# Interface mutations in a nanobody against adenosylcobinamide kinase

The target was adenosylcobinamide kinase from Clostridia.

Target sequence: MITLVTGGSGSGKSAYAESLLYSCEGIRYYIATMQIYDAEGEKKVERHRKLRAGKGFLTIESPMNVGKIQFVCAGESGQAQYRQEAERKGQCSSEKKSALLECMSNLTANEMFTKDGMKSEEEVVEKIVSEIQTLSQKLDNLVIVTNNVFEDGVIYDAGTMEYLRALGRINAALAHLADRVAEVVVGIPVELKG

Starting nanobody, numbered sequentially: QVQLQESGGGLVQPGGSLRLSCSASGSISNILKMGWYRQALGKQRELVANIINGVFINYIDSVKGRFTISRDNAKNMVYLQMNSLKPEDTAVYFCNAIQLDSSGSGRFQNYWGQGTQVTVSS

In silico complex, binder last:
């Protein structure tokens, strides 16, 4: 099951997205897509990791390539108990797995703008949508946090315009794939699909 | 809100050098792009150089090999080292930033500094 959650920063979309997973059985993962560039970014990531752990989430840092994430199976004592043996055999416990991916805006930027160059709008859209489908097959529930893309009439440089188009196309494609779509406005979730 | 402050402009002879600095302050998380634009008298504002996602650098052709953009992430500074300056480089130089998801509106925000004058003349 895929749920897409959109809204602005500070809208309450993160709290709402987290709340969708509290009723899910099994392990809760948090897929963090922010890249760490400096010591201030490291402090922000560590603060958020501690907050999420207090809510029962296991954090996975995945700035890109989210389709390659491998989930450890739950065990008697924690996440690592079945790490290599179960994964090699393709055997995991029947325990359910859920994840919150936050956020698509960072993931899209990370996939598009790399030290090796810029990827095209088409490549990024195809890769991310395909990888979300792959990721969702490994999970019982996937909640994805994204941002709306609004046209404001401003002409940006070509790279920025390509990014905005890519994010808009990814959001549209994910809205079609998702079983549920919600927008959070001033702390109030508005279900758009479901 | 992000505040951008430029410095380092001035008067220089042809062939000279200047280093422009831009500091970003305020709510500076999730900045997608920082860069420099310039506007010469009677002309439209044009891109000079930018850094996208902290790693992807662009220059306009007329400054390639002469200008170098760099970023100090720890200080939230972006720099433009301008070498081999020509009279055609005379303009007001503006710092620019684009921020992702900086408010409750779900919009991308576009910020500009006030500009710093660069004048290249003998």
């Amino acid at each position: 099951m895929i749920t897409l959650v959109t809204g602005g920063s500070g809208s309450g979309k993160s709290a709402y997205a987290e709340s969708l997973l509290y009723s899910c059985e099994g392990i809760r993962y948090y897929i963090a897509t922010m890249q760490i560039y400096d010591a201030e970014g490291e402090k922000k990531v560590e603060r958020h990791r501690k907050l999420r752990a207090g809510k029962g989430f296991l954090t996975i840092e995945s700035p890109m390539n989210v389709g390659k994430i491998q989930f450890v199976c739950a065990g008697e004592s924690g996440q690592a108990q079945y790490r290599q043996e179960a994964e090699r055999k393709g055997q995991c416990s029947s325990e359910k797995k859920s994840a919150l991916l936050e956020c698509m805006s960072n993931l899209t930027a990370n996939e598009m703008f790399t030290k090796d160059g810029m990827k095209s709008e088409e490549e990024v859209v195809e890769k991310i949508v395909s990888e979300i489908q792959t990721l969702s097959q490994k999970l019982d529930n996937l909640v994805i946090v994204t941002n709306n893309v609004f046209e404001d009439g401003v002409i940006y440089d070509a790279g920025t315009m390509e990014y905005l188009r890519a994010l808009g196309r990814i959001n549209a494609a994910l809205a079609h794939l998702a079983d549920r779509v919600a927008e959070v406005v001033v702390g109030i979730p508005v279900e758009l699909k479901g | 809100q992000v505040q951008l402050q430029e410095s380092g402009g001035g008067l220089v002879q042809p062939g000279g050098s200047l280093r422009l600095s831009c500091s970003a302050s305020g709510s500076i998380s999730n900045i997608l792009k920082m860069g420099w634009y310039r506007q010469a008298l009677g002309k439209q504002r044009e891109l000079v150089a930018n850094i996208i996602n902290g790693v992807f650098i662009n220059y306009i052709d007329s400054v390639k090999g002469r200008f170098t953009i760099s970023r100090d992430n720890a200080k939230n500074m972006v720099y433009l080292q301008m070498n081999s300056l020509k009279p055609e480089d005379t303009a007001v130089y503006f710092c620019n930033a684009i921020q992702l998801d900086s408010s409750g509106s779900g919009r991308f925000q576009n910020y500009w500094g006030q500009g710093t004058q660069v004048t290249v003349s003998s």

All structures and effects described here were computed by a predictive model rather than measured, and real binding may differ.

## CDR2 and CDR3

After Asn53Val, Val55Thr, Ser105Phe and Phe108Trp, the binder was predicted to bind far more loosely than the starting design. Its Asn53 had hydrogen-bonded to target Tyr37, Ala109, Asn110 and Phe113, while Val55 and Phe108 had supplied packing. Valine lacks the amide of asparagine, but the mutant could not be placed reliably, so the cause remained uncertain.

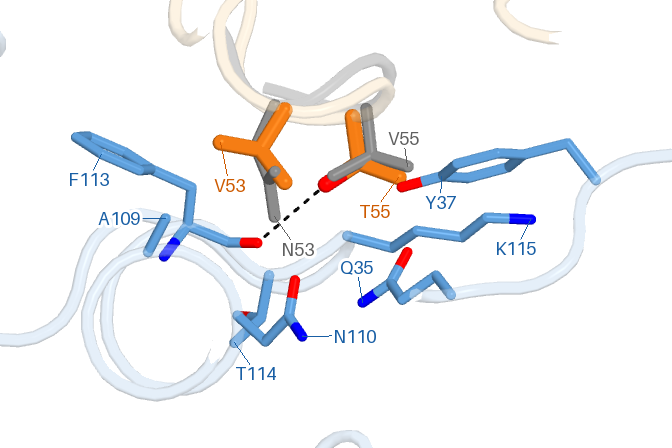
Asn53Val and Val55Thr (old side chains gray, new orange) near target Tyr37, Asn110 and Thr114 (blue). Each close-up shows one of several predicted models, with close polar atoms joined by dashes; the description keeps to bonds found in a majority of the models.

For Asn53Phe, Leu100Tyr and Ser105Asn, predicted binding was greatly weakened relative to the running best, still the starting design. Larger rings replaced the binder's Asn53, beside target Ala109, and its Leu100, against target Tyr163. Crowding was a plausible cause, although no dependable complex emerged to show it.

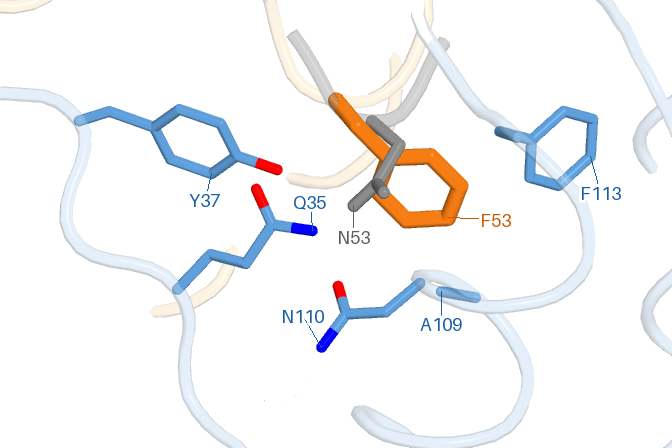
Asn53Phe, superimposed on the earlier pose, near target Ala109, Asn110 and Phe113.

The mutant carrying Ile52Thr and Phe56Ile showed much poorer predicted binding. Both original CDR2 residues had rested against target Phe113, and the ring had also covered target Gly117 and Met118. The new contacts were unresolved, but smaller side chains, one of them polar, probably covered this hydrophobic patch less well.

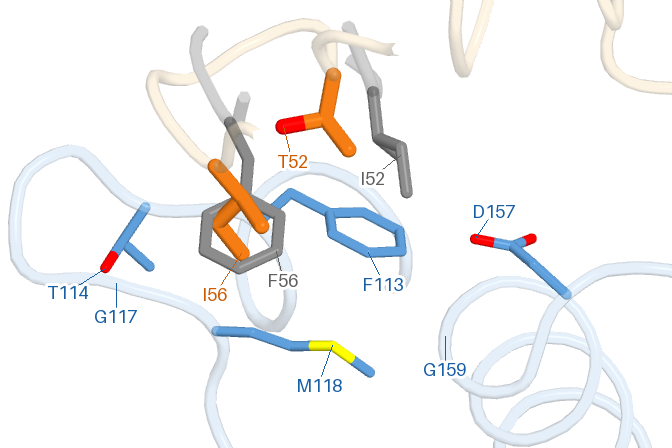
Ile52Thr and Phe56Ile near target Phe113, Gly117 and Met118.

Phe56Leu with Asp101His had essentially no computed effect and was not retained. The leucine still reached target Gly117 and Met118, though not Phe113. In CDR3, the histidine exchanged hydrogen bonds to target Ser9 and Asn147 for packing against target Ser105 and Asn147. Neither original side chain therefore appeared indispensable.

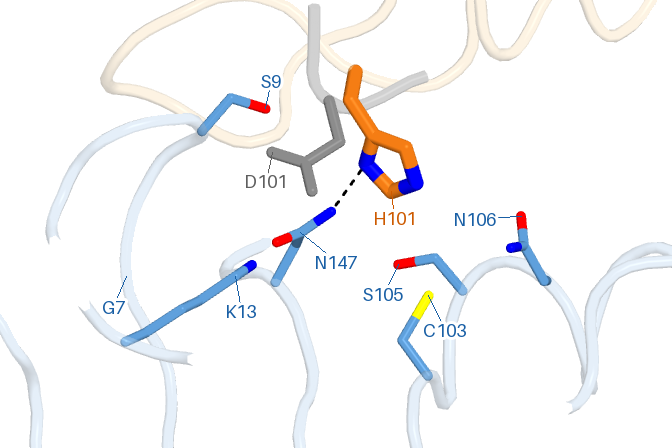
Asp101His near target Ser9, Ser105 and Asn147.

For Ile52Phe with Phe56Tyr, predicted affinity improved greatly, and this mutant became the running best. The binder's Phe52 stayed against target Phe113 and extended to Gly159, while its Tyr56 preserved the previous ring's contacts. Binder Asn50 also gained a hydrogen bond to target Asp157. Fuller coverage of the patch may explain the gain, although neither mutation was tested alone.

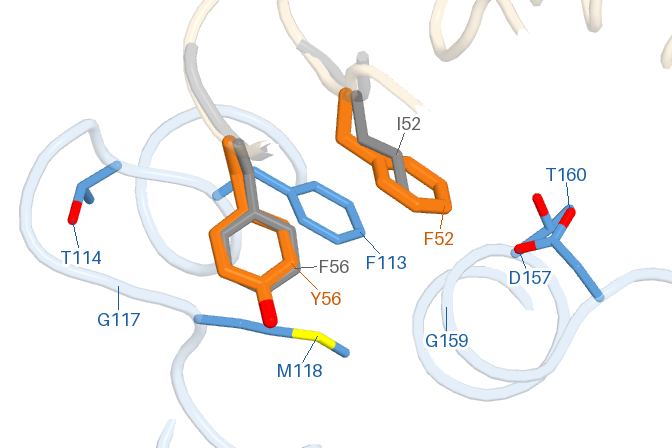
Ile52Phe and Phe56Tyr near target Phe113, Met118, Asp157 and Gly159.

## CDR3 and CDR1

After Ile98Val, Asp101Gln, Ser102Ile and Phe108Val, the binder was expected to bind much as before, and the running best stood. Its shorter Val98 only grazed target Tyr156 and Thr160, and position 108 moved from target Tyr163 and Leu164 to Tyr156. Binder Gln101 lost the aspartate's hydrogen bonds, but a new backbone bond from Ile102 to target Ser9 may have compensated.

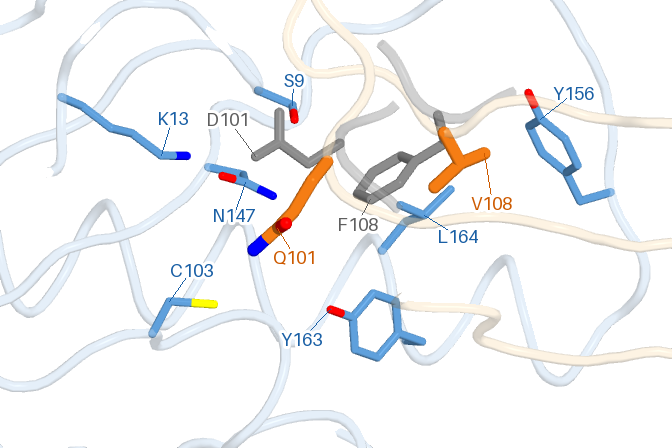
Asp101Gln and Phe108Val near target Ser9, Asn147, Tyr156 and Tyr163.

With Leu32Val, Ile98Leu and Asn110Arg, modelled binding fell far below that of the running best. The original residues had all leaned on target aromatics: Leu32 on Phe113 and Tyr163, the other two on Tyr156. Altered shapes or the added charge may have spoiled that fit, but no reliable arrangement was obtained.

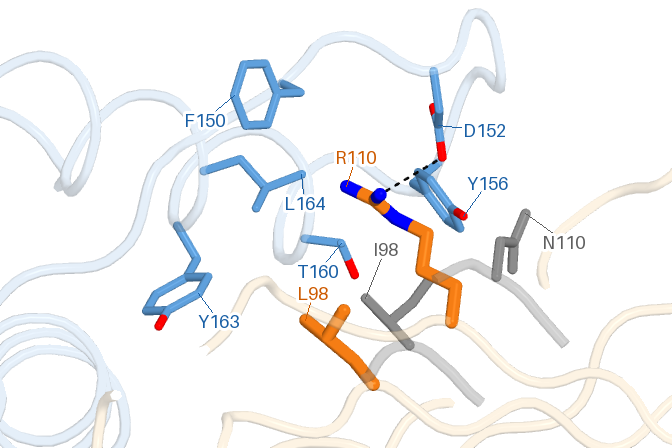
Ile98Leu and Asn110Arg near target Tyr156, Thr160 and Tyr163.

The Ser29Phe and Ser103Asp mutant showed about the same predicted binding and was set aside. In CDR1, the new ring reached target Met34, where serine had made no lasting contact. The aspartate lost even the slight contact its predecessor had made with target Ser9.

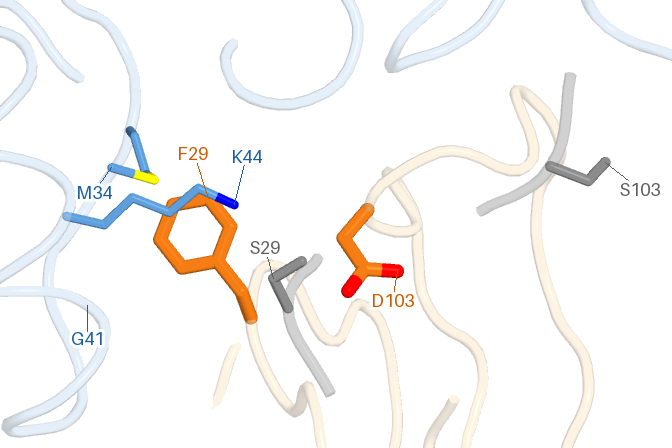
Ser29Phe and Ser103Asp, with target Met34, Gly41 and Lys44.

## Around target Phe113 and Ser9

Asn53Asp, Tyr56Ile and Gly106Tyr were together predicted to be strongly unfavorable. They put a charge among the hydrogen bonds to target Asn110 and Phe113, removed the ring covering target Gly117 and Met118, and added bulk near target Gly8. Without a trustworthy pose, these possible causes could not be separated.

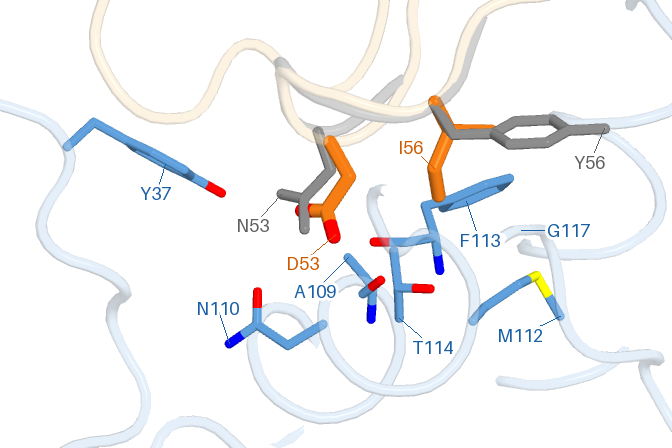
Asn53Asp and Tyr56Ile, superimposed on the earlier pose, near target Asn110, Phe113 and Gly117.

For Phe52Asn, Asp101Ile and Arg107Gly, predicted affinity declined steeply, and no clear binding mode emerged. The phenylalanine had covered target Phe113 and Gly159, the aspartate had bonded to target Ser9 and Asn147, and the arginine had lain against target Phe150. Since position 101 had tolerated other replacements, lost packing seemed the likelier cause.

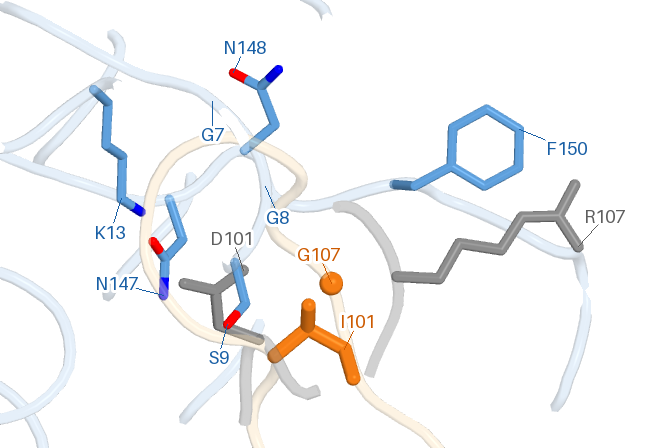
Asp101Ile and Arg107Gly, superimposed on the earlier pose, near target Ser9, Asn147 and Phe150.

After Leu32Ile, Val55Tyr and Phe108Ile, the binder was expected to bind far more loosely. Its Tyr55 gained a hydrogen bond to target Gln35, but Ile32 lost target Phe113 and Ile108 lost target Tyr163. Binder Asp101 also gave up its bonds to target Ser9. Valine had been tolerated at 108, so the loss of that ring alone seemed an insufficient explanation.

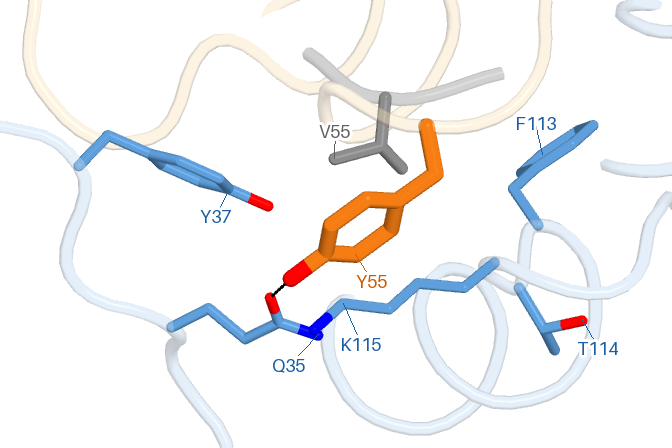
Val55Tyr near target Gln35, Thr114 and Lys115.

With Phe52Arg, Asn53Phe, Tyr56Met and Ser102His, computed binding was much weaker than that of the running best. The serine had only brushed target Ser9, whereas the other residues had surrounded target Phe113. The mutant's placement was uncertain, but removing the established rings and adding a charge probably suited that nonpolar surface poorly.

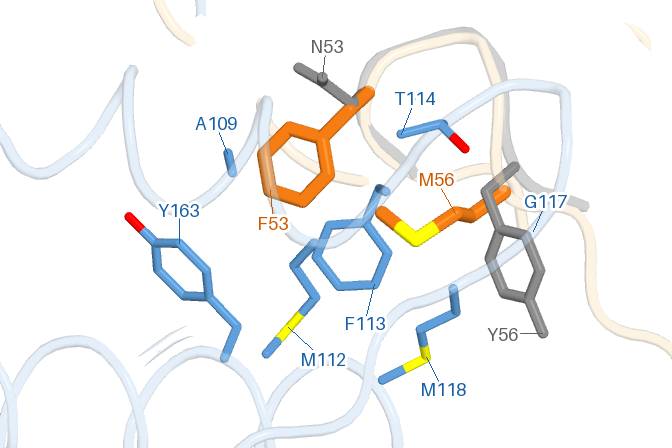
Asn53Phe and Tyr56Met, superimposed on the earlier pose, near target Ala109, Phe113 and Met118.

The mutant combining Ser29Phe, Asn53Met and Asp101Pro showed better predicted binding and became the running best. Hydrogen bonds gave way to packing, with the methionine against target Ala109 and Phe113 and the proline against target Asn147. The binder shifted, its Phe29 met target Met34, and its Asn30 bonded to target Asn106. Ser29Phe had brought no gain alongside Ser103Asp, suggesting that the accompanying mutations mattered.

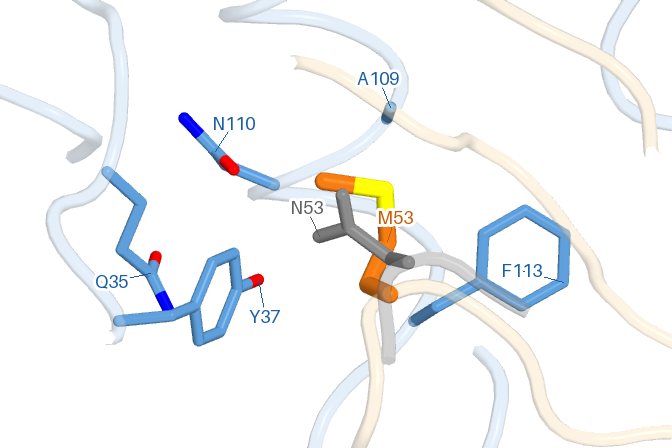
Asn53Met near target Tyr37, Ala109, Asn110 and Phe113.

## The target surface from Tyr156 to Tyr163

Leu100Ser with Asn110Ile was computed to be highly unfavorable. The small, polar serine scarcely reached target Tyr163, on which leucine had rested, and binder Asn30 lost its bond to target Asn106. The isoleucine kept target Tyr156 and added Val154, so the contacts pointed, without proof, to position 100.

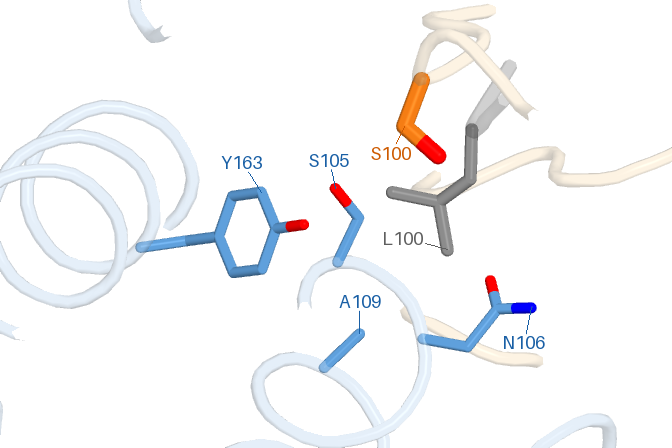
Leu100Ser near target Asn106, Ala109 and Tyr163.

For Leu100Phe with Gly104Glu, predicted affinity held steady, and neither was kept. The ring left target Tyr163 for target Ser105, Asn106 and Ala109, while the glutamate found no stable partner. A large nonpolar residue at binder position 100 could apparently find alternative packing.

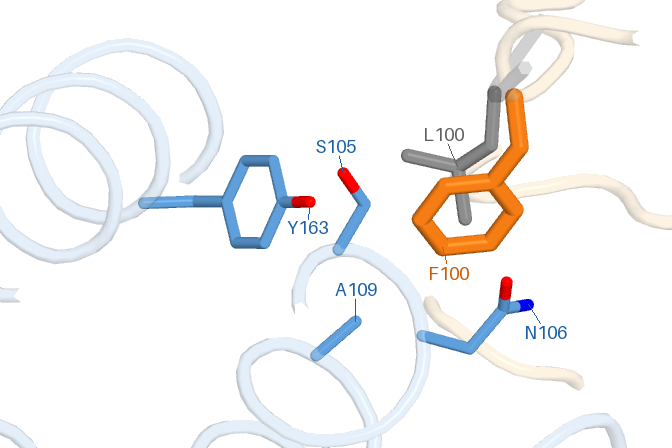
Leu100Phe near target Ser105, Asn106, Ala109 and Tyr163.

After Phe29Ile, Phe52Glu and Ser103Gly, the binder was predicted to bind much more loosely. The glutamate retained the ring's packing partners and hydrogen-bonded to target Thr160, but it lay close to target Asp157, making charge repulsion a likely cost. The isoleucine met target Lys44 instead of Met34, and the glycine lost contact with target Glu102.

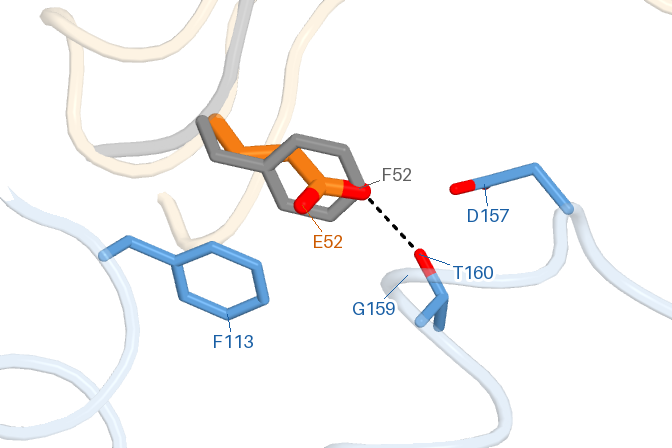
Phe52Glu near target Phe113, Asp157, Gly159 and Thr160.

## Target Asp157 and the region around Met34

With Phe52Tyr, Ser103Tyr, Gly104Ser and Asn110Gln, predicted binding improved relative to the running best, and all four were carried forward. Binder Tyr52 kept its packing and offered target Asp157 a hydrogen bond, as a neutral hydroxyl can. Position 103 left target Ser14 and Glu102 to lay its new ring against target Met34, Val45, His48 and Arg52. Binder Ser104 formed a backbone bond with target Gly10, and Gln110 remained on target Tyr156. Any of the added contacts could have contributed.

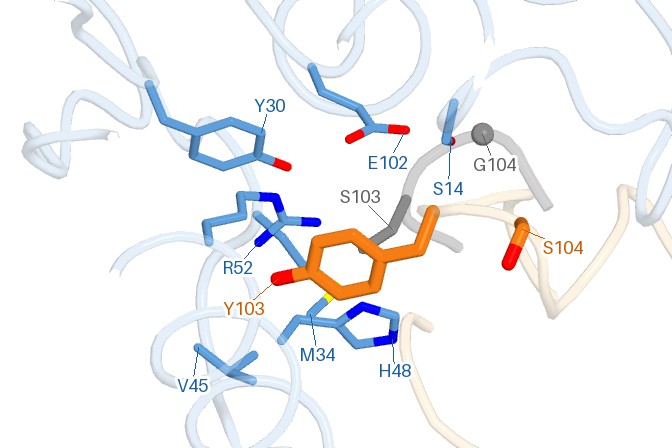
Ser103Tyr and Gly104Ser near target Met34, Val45, His48 and Arg52.

The Met53Ile and Ser102Ile mutant showed essentially unchanged predicted binding and was not adopted. Binder Ile53 kept target Ala109 and Phe113, and touched target Tyr37 in place of a backbone hydrogen bond present in the running best. Binder Ile102 reached target Met34, Ile36, Lys44 and Val45, where serine had made little contact. Why this extra packing brought no gain was unclear.

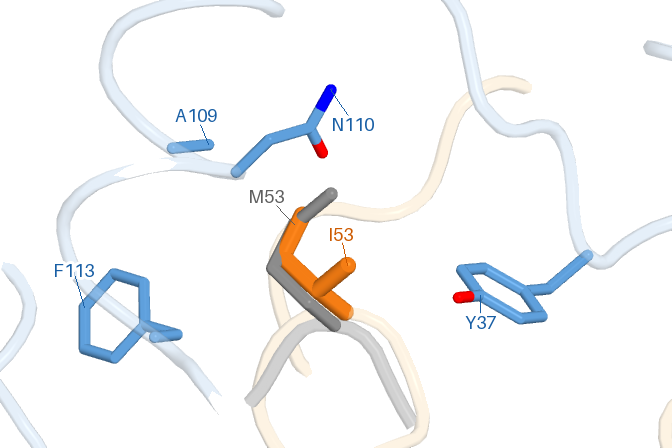
Met53Ile near target Tyr37, Ala109 and Phe113.

## The interface as a whole

The best design overall carried Ser29Phe, Ile52Tyr, Asn53Met, Phe56Tyr, Asp101Pro, Ser103Tyr, Gly104Ser and Asn110Gln, and was predicted to bind far better than the starting nanobody.

Final sequence: QVQLQESGGGLVQPGGSLRLSCSASGSIFNILKMGWYRQALGKQRELVANIYMGVYINYIDSVKGRFTISRDNAKNMVYLQMNSLKPEDTAVYFCNAIQLPSYSSGRFQQYWGQGTQVTVSS

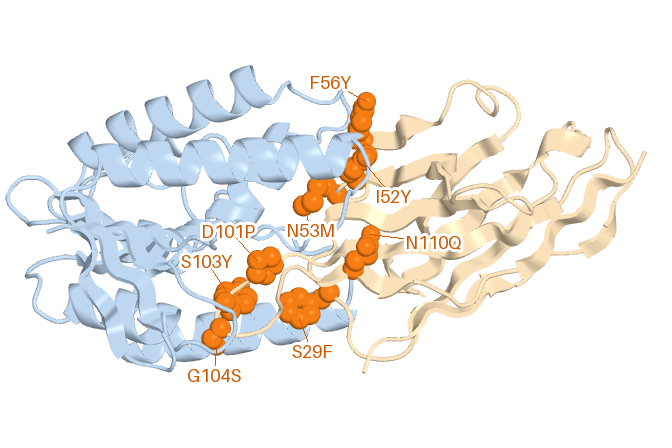
The final complex, with the target pale blue, the binder pale orange and the mutated side chains as orange spheres.

Because mutations were always combined, preferences at single positions remained inferences. The predictions favored a hydrophobic CDR2 around target Phe113: an aromatic residue at binder position 52, with tyrosine also able to bond to target Asp157, methionine or isoleucine at 53, and a ring at 56, where leucine was tolerated. The binder's Lys33 and Asn50 complemented the same aspartate with a salt bridge and a hydrogen bond.

They also favored leucine at binder position 32 and leucine or phenylalanine at 100, near target Tyr163, together with rings at 29 and 103 around target Met34. Binder Ile98, Phe108 and Gln110 covered target Tyr156, while positions 101 and 102 accepted varied side chains. The changes to avoid, judging by the mutants predicted to bind worst, were charged or small polar residues at 52, phenylalanine, valine or aspartate at 53, isoleucine or methionine at 56, β-branched residues at 32, and serine at 100.